Fitting a minibinder to the acidic loops of serine acetyltransferase

How does a small protein grip a surface crowded with carboxylates? This site on bacterial serine acetyltransferase is made of loops rich in aspartate and glutamate, interspersed with histidines and small nonpolar residues. Charged groups are comfortable in water, so a binder has to repay the cost of covering them with well-placed partners.

The target sequence: MIRTKEDLRTYIAADRKAQPPAKSLIKRHFDDVTKMKTLLRKSEYHHNNPGVIHKLLYCFHWWRCKRIQRSYCSELWPNVFGKGLMIWHPERIIVNGAARVGDYCSLSSGVVIAHSNHENPVIGDYVELMIDSKVLGGVHVADHVRIGANALVLKDIDEADTTWAGQPAHKIGATGTVEHPIPTIAKMED

The starting design, a 64-residue minibinder: SKKRYYSVYARRNGKPVVRMYRSEDGESFTVEYVDENGNKRSKTFNDKEEARVFAYKIARKFKQ

Predicted complex (target, then binder):
């Protein structure tokens, strides 16, 4: 959770290390994912601190963040994601603000992380959520799990370093995500 | 009911024998495991990579 300026620097640095910003100034101007993540982290910092000035800065950064989210038909909230968040495609991502996700999470378009029966998911570190995958309800997802494209997770996944697919999701492999190197758009198995 | 914050690295006879969890503050990682004599043990790390390497080292012993 981002509470200090050091935390803010650490989170932004981790996000940008995992998913480097566009290198050219022209391409950087159109790098909406980097902008959205930076605004999200600034919003978290100000949200987590008391005082009128923090509240005003939260509203300013959050409004700008929400405008980008709306242009992609997405809904993200502060204090859900740990550091090193990777968003490969920002379109149609819906995340409940009461969900909790660890460090180095990878998202793509169409991902849903939402409550069921007033219970929200708790997702570990280094979890990959592929395009159109969904995690619903009060389920736990272990560290280093890969959730395949269009998979529907309705039950706990407690085994680290496994791959899950299908609707409902079932285990299809004993391989998970890797920490080294931290991929940006790295070698992916197709 | 209580939230679960652990990841399983090995099972024996369907039961978890190596698992790791993150502290509530997110700053430490504890590996709970079963030693060679069947006794439950734990070790705590401040670095996730070190904890994960240790968890796999122990887990490898149960897969042989």
């Amino acid at each position: 959770m981002i509470r200090t300026k050091e935390d803010l620097r650490t989170y932004i640095a981790a996000d940008r290390k995992a998913q480097p910003p566009a290198k050219s100034l022209i391409k950087r101007h159109f790098d909406d994912v980097t902008k959205m993540k930076t605004l999200l982290r600034k919003s978290e910092y100000h949200h987590n601190n008391p005082g009128v000035i923090h509240k005003l800065l939260y509203c300013f950064h959050w409004w700008r963040c929400k405008r980008i989210q709306r242009s992609y038909c997405s809904e993200l909230w502060p204090n859900v994601f740990g550091k090193g968040l990777m968003i490969w495609h920002p379109e149609r991502i819906i995340v409940n603000g009461a969900a909790r996700v660890g460090d180095y999470c990878s998202l793509s378009s169409g991902v849903v992380i939402a409550h069921s029966n007033h219970e929200n998911p708790v997702i570990g570190d280094y979890v990959e959520l592929m395009i159109d995958s969904k995690v619903l309800g009060g389920v736990h997802v272990a560290d280093h799990v890969r959730i395949g494209a269009n998979a529907l997770v309705l039950k706990d996944i407690d085994e680290a370093d496994t791959t899950w697919a299908g609707q409902p999701a079932h285990k299809i492999g004993a391989t998970g995500t890797v920490e080294h190197p931290i991929p940006t758009i790295a070698k992916m198995e197709d | 009911s209580k939230k679960r914050y652990y990841s399983v690295y090995a099972r024996r006879n369907g039961k978890p024998v190596v698992r790791m969890y993150r502290s509530e503050d997110g700053e430490s990682f504890t590996v709970e495991y079963v030693d060679e004599n069947g006794n439950k043990r734990s070790k705590t790390f401040n670095d996730k990579e070190e904890a994960r390497v240790f968890a796999y080292k122990i887990a490898r012993k149960f897969k042989q």

Nothing here is measured in a lab: the structures are computed, and so is every effect. Each variant is made from the best design so far, called the working design, and compared with it. Mutations always refer to the binder.

1. Are R11H and Y56A together positive, negative or null for predicted affinity? Result: negative, most likely. In the starting design, Arg11 on the binder's first strand forms a salt bridge with target Asp158, while Tyr56 on its helix rests against target Asp161 and hydrogen-bonds to it. The variant cannot be placed on the target with confidence, and the two mutations cannot be judged separately. Both are dropped.

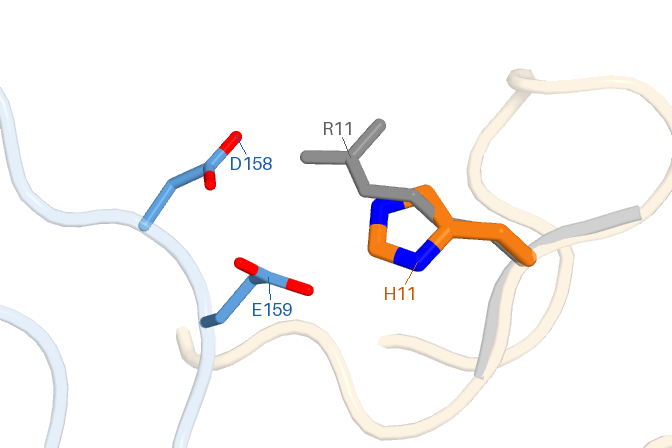
R11H near target Asp158 and Glu159, with the variant laid onto the earlier pose; in close-ups the old side chain is gray, the new one orange and the target's residues blue. In every panel, a dashed line is a polar contact in that particular model; the text follows the consensus of the predictions, so the two can differ.

2. What does Y56R do to predicted affinity? Result: it raises it. Where tyrosine engaged only target Asp161, arginine forms salt bridges with both Asp161 and Glu179, and lies against target His144 with a hydrogen bond. A long, positive side chain seems well suited to bridging these acids. Binder Tyr5 also gains contacts with target Gly124 and Asp143. Y56R enters the working design.

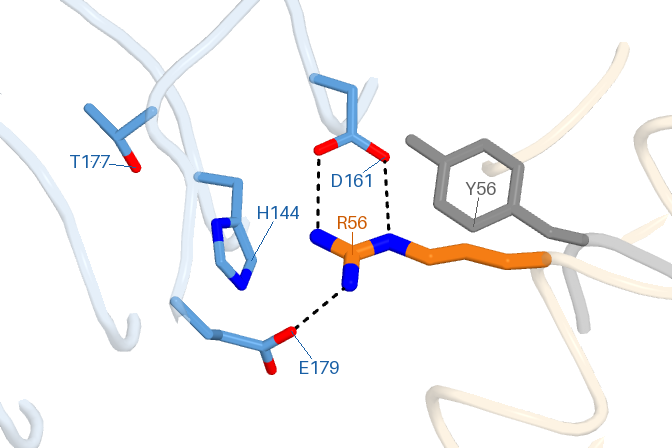
Y56R with target His144, Asp161, Thr177 and Glu179.

3. Is the variant with K3Y and S7Y predicted to bind more tightly or more loosely than the working design? Result: far more loosely. Binder Lys3, in a loop, had hydrogen-bonded to the backbone of target Gly138. Binder Ser7, on the first strand, had sat against target Ala142 and bonded to the backbone of Asp143. No reliable pose emerges with the tyrosines. A ring may be too bulky at position 7, but either mutation could be responsible, and neither is kept.

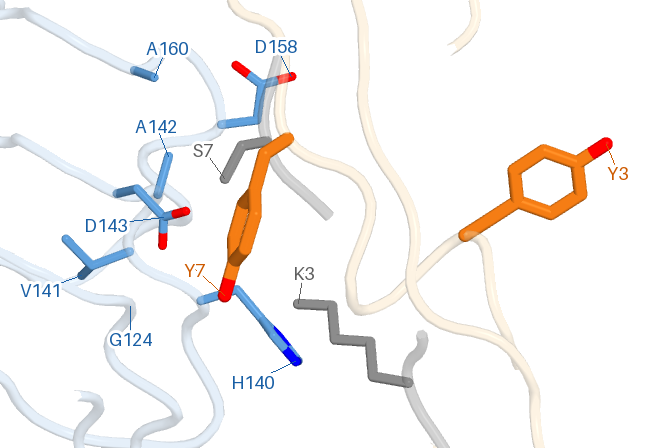
S7Y and K3Y with target Gly124, His140, Val141, Ala142, Asp143, Asp158 and Ala160.

4. After Y5F, is the binder expected to hold the target more or less avidly? Result: more avidly, it seems. Tyr5, in the binder's opening loop, had touched target Gly124 and hydrogen-bonded to Asp143. Phenylalanine gives up those bonds and nestles among target Val122, Ile123, Gly124, His140, Val141 and Ala142. Losing the hydroxyl apparently lets the ring settle into this largely nonpolar patch. Y5F is carried forward.

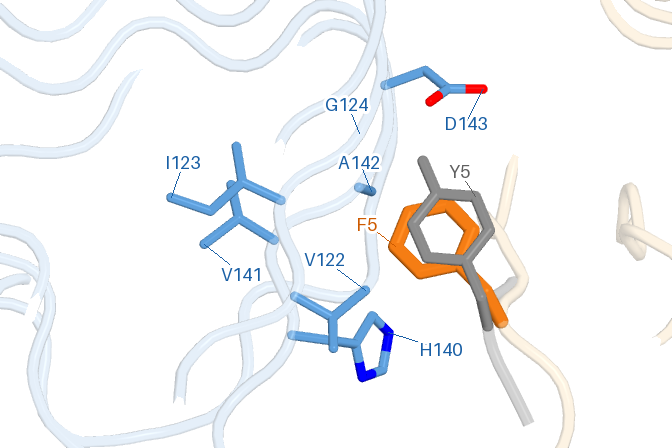
Y5F with target Val122, Ile123, Gly124, His140, Val141, Ala142 and Asp143.

5. Is it true that K3R and N39R would leave predicted binding unaffected? Result: no, it would rise. In the current working design, Lys3 has no steady partner. Arg3 hydrogen-bonds to the backbone of target Gly138, leans on His140 and forms a salt bridge with Asp156. Position 39, on the binder's fourth strand, makes no lasting contact before or after, and binder Arg56 stops packing against target His144. The contacts point to Arg3, though the pairing leaves the credit unsettled. Both mutations are kept.

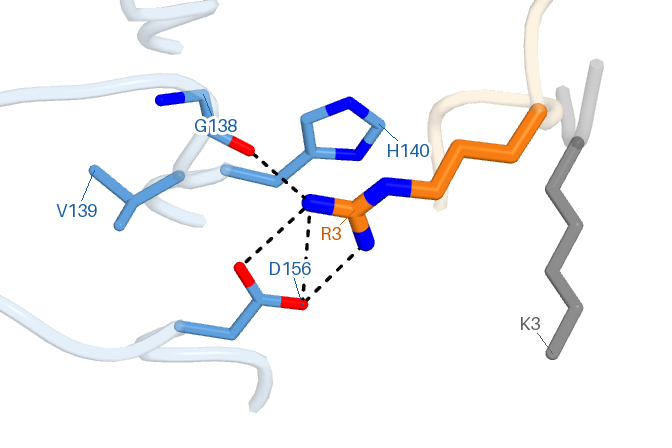
K3R with target Gly138, Val139, His140 and Asp156.

6. Does K48R improve predicted recognition of the target? Result: no, recognition worsens. Lys48, on the binder's helix, bridges target Asp103 and Asp125. Arginine keeps Asp125, trades Asp103 for Asp143 and Glu179, and reaches Tyr126 and His144. Despite some gains elsewhere, binder Arg52 loses its salt bridges to target Asp125 and Asp143, and binder Arg11 loses one to target Glu159. The new arginine may be competing with its neighbor for the same acids. Lys48 stays.

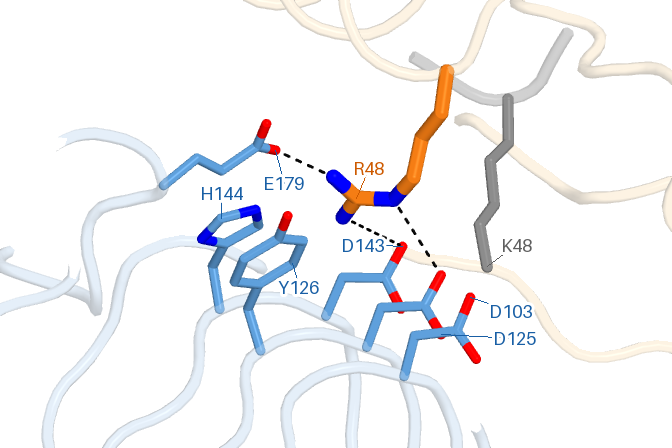
K48R with target Asp103, Asp125, Tyr126, Asp143, His144 and Glu179.

7. How does E49M rate for predicted affinity: positive, negative or null? Result: negative, most likely. Glu49, on the binder's helix, sits near the like charge of target Glu179. Methionine removes that apparent repulsion and rests against Glu179, which also gains a salt bridge from binder Arg52. These changes look helpful, so the contacts do not explain the decline. Glu49 is retained.

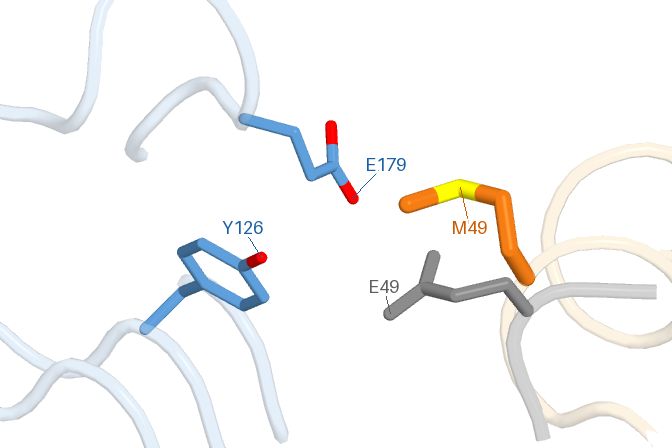
E49M with target Tyr126 and Glu179.

8. What happens to predicted affinity with R60G? Result: it is about unchanged. Arg60, late in the binder's helix, lies against target Asp190 and hydrogen-bonds to its backbone, whereas glycine makes no steady contact. Asp190 ends the target chain shown and may be too mobile to offer much grip. With nothing gained, the working design stands.

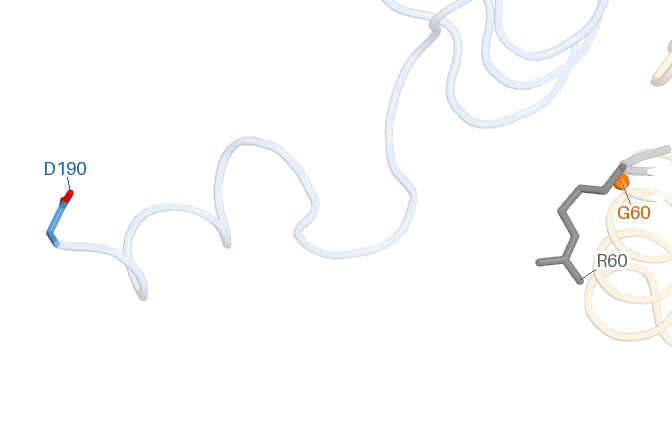
R60G with target Asp190.

9. With R3A and R22D, is the modelled binding tighter or looser? Result: much looser. Alanine removes the side chain that reached target Gly138, His140 and Asp156. Arg22, on the binder's second strand, had only grazed target Val122 and Ile123, but aspartate there brings negative charge toward an acidic surface. Either change could hurt, and there is no dependable pose to examine. Both are discarded.

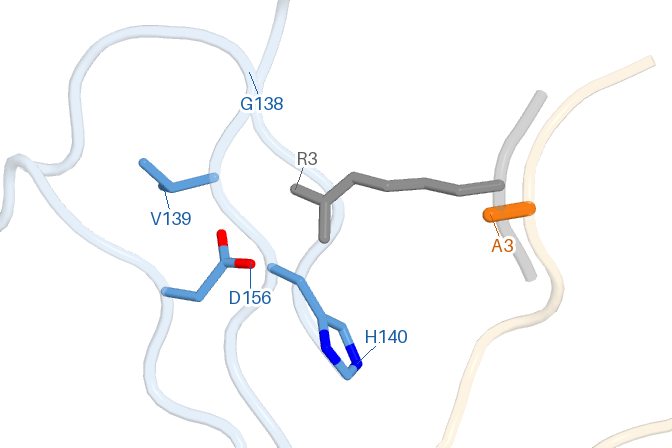
R3A with target Gly138, Val139, His140 and Asp156.

10. After K48N, is the binder predicted to hold on more or less avidly? Result: far less avidly, it seems. Lysine's salt bridges to target Asp103 and Asp125 give way to a hydrogen bond with Asp125. Binder Arg52 gains links to target His144 and Glu179, evidently without making up the loss. Since arginine also fell short, position 48 appears to need lysine's slim shape as well as its charge. Lys48 remains.

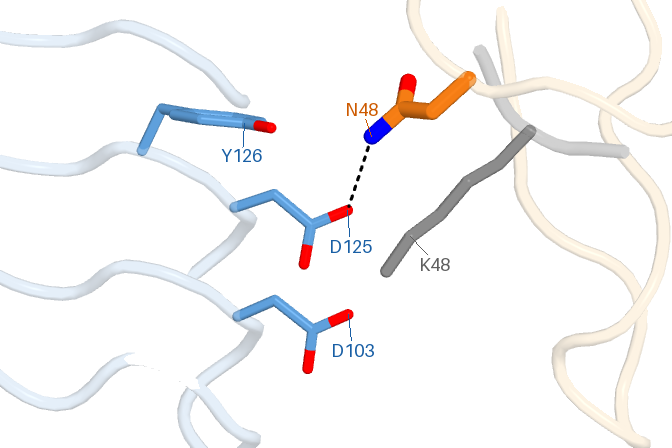
K48N with target Asp103, Asp125 and Tyr126.

11. Would Y9R and E49L leave predicted binding unaffected? Result: no, it would drop sharply. Binder Tyr9, on the first strand, had covered target Ala160, and binder Glu49 had been near target Glu179. The variant has no trustworthy pose, so the blame cannot be divided. Making the binder more positive is evidently not enough, and neither mutation is kept.

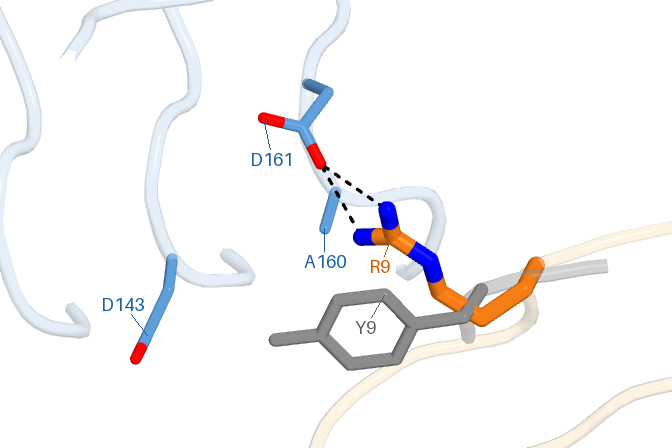
Y9R with target Asp143, Ala160 and Asp161.

12. Does R3Q confer better recognition in the prediction? Result: no, recognition becomes much worse. Shorter and uncharged, glutamine holds none of arginine's contacts with target Gly138, His140 and Asp156, although binder Arg56 packs against target His144 again. This single mutation supports Arg3 as an anchor, probably through its reach and its charged, hydrogen-bonding tip. Arg3 stays.

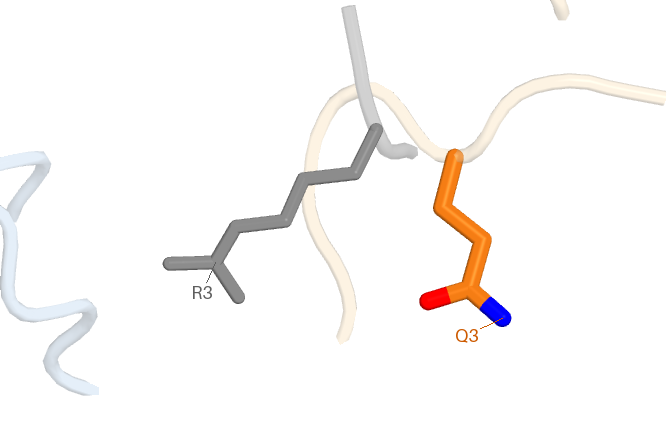
R3Q, with the old binder laid onto the new pose and no target residue close enough to be drawn.

13. Is R11H alone positive, negative or null for predicted affinity? Result: negative, most likely. In the working design, Arg11 forms salt bridges with target Asp158 and Glu159. Histidine still touches Glu159 but makes neither bridge, as might be expected of a shorter, mostly neutral side chain. Arg11 is retained.

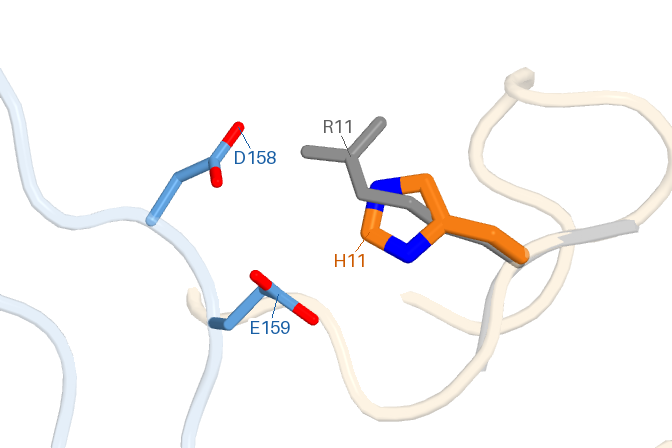
R11H with target Asp158 and Glu159.

14. What do F5A and R56L do to predicted affinity? Result: they lower it greatly. Of the phenylalanine's patch on the target, alanine touches only Val122. Leucine merely brushes target Asp161, losing arginine's salt bridge there and its hydrogen bond to His144. The binder shifts, making some new contacts while its Arg3, Ser7 and Arg11 each lose one. Both mutations plausibly contribute, in unknown shares, and both are dropped.

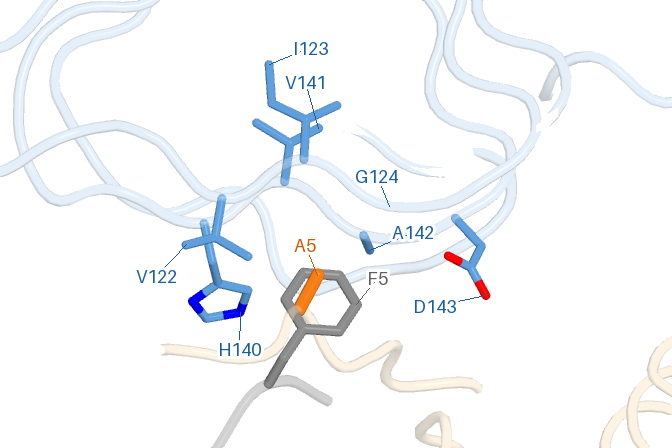
F5A with target Val122, Ile123, Gly124, His140, Val141, Ala142 and Asp143.

15. Is the Y9A variant predicted to be tighter or looser than the working design? Result: far looser. Tyr9's contact with target Ala160 looks modest, yet trimming it to alanine leaves no convincing pose. The ring may shield the adjacent backbone hydrogen bonds from binder Val8 to target Asp158 and Ala160, or support the binder's own fold. Either would fit the earlier loss in the variant carrying Y9R. Tyr9 stays.

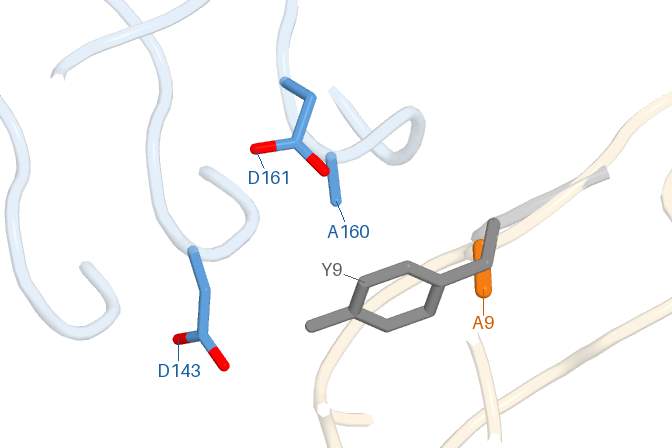
Y9A with target Asp143, Ala160 and Asp161, the variant laid onto the earlier pose.

16. After E49S, is binding expected to be more or less avid? Result: less avid, it seems. Serine removes the like charge and scarcely reaches target Glu179. Among other rearrangements, binder Lys48 swaps target Asp103 for Asp143, and binder Arg52 loses target Asp125. Perhaps Glu49 helps orient these positive neighbors, which could also account for methionine's result, but that is conjecture. Glu49 remains.

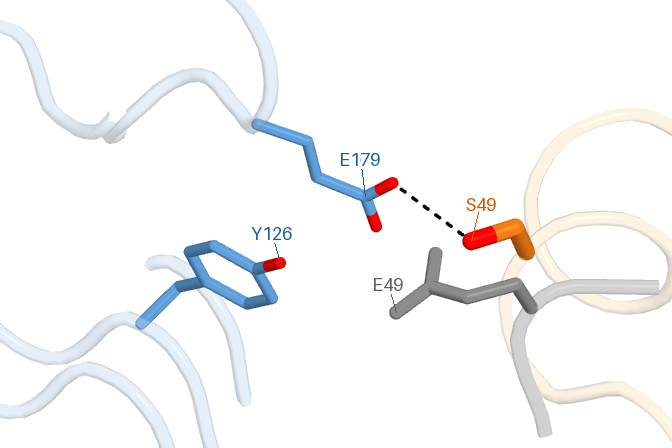
E49S with target Tyr126 and Glu179.

17. Is it true that R60K would leave predicted binding unaffected? Result: yes, essentially. Lysine keeps the charge but loses arginine's contacts with target Asp190. As with glycine, the loss hardly registers, suggesting that these contacts contribute little. The working design keeps Arg60.

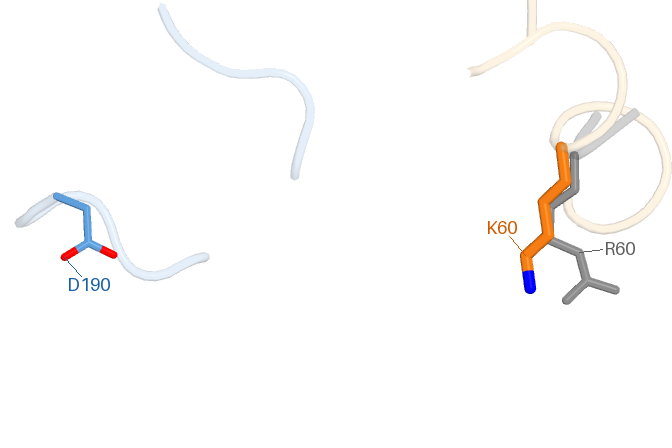
R60K with target Asp190.

The best design overall is variant 5, which carries K3R, Y5F, N39R and Y56R. Its modelled interface is confident, and it is predicted to bind far better than the starting design.

The final sequence: SKRRFYSVYARRNGKPVVRMYRSEDGESFTVEYVDENGRKRSKTFNDKEEARVFARKIARKFKQ

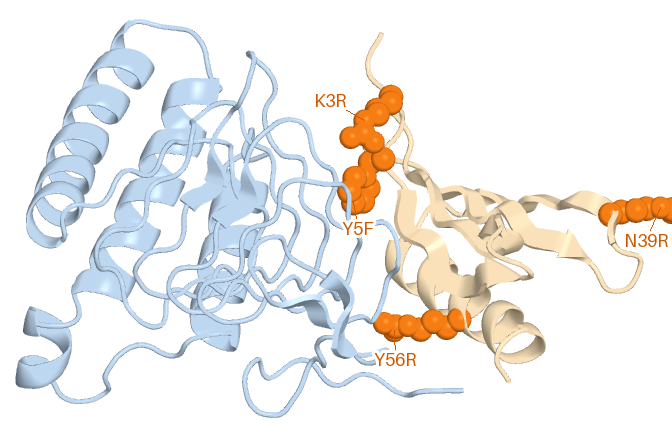
The whole final complex, with the target pale blue, the binder pale orange and side chains that differ from the start shown as orange spheres.

So what does this target want? The predictions favor positive side chains matched to particular acids: binder Arg3 for target Asp156, Arg11 for Asp158 and Glu159, Lys48 for Asp103 and Asp125, and Arg56 for Asp161. They also favor aromatic rings, with binder Phe5 in the patch around target Val122 and Val141, and binder Tyr9 over target Ala160. The model further uses binder Ser7 against target Ala142, the backbone of binder Val8, and binder Arg52 between target Asp125 and Asp143, though none of these was mutated alone. Binder position 60 appears tolerant.

The predictions argue against shorter, neutral replacements at binder positions 3, 11 and 48, against restoring the hydroxyl at 5, and against trimming the ring at 9. They also disfavor two changes that look attractive on paper: enlarging binder Lys48 to arginine, and replacing binder Glu49 just because it sits near another acid.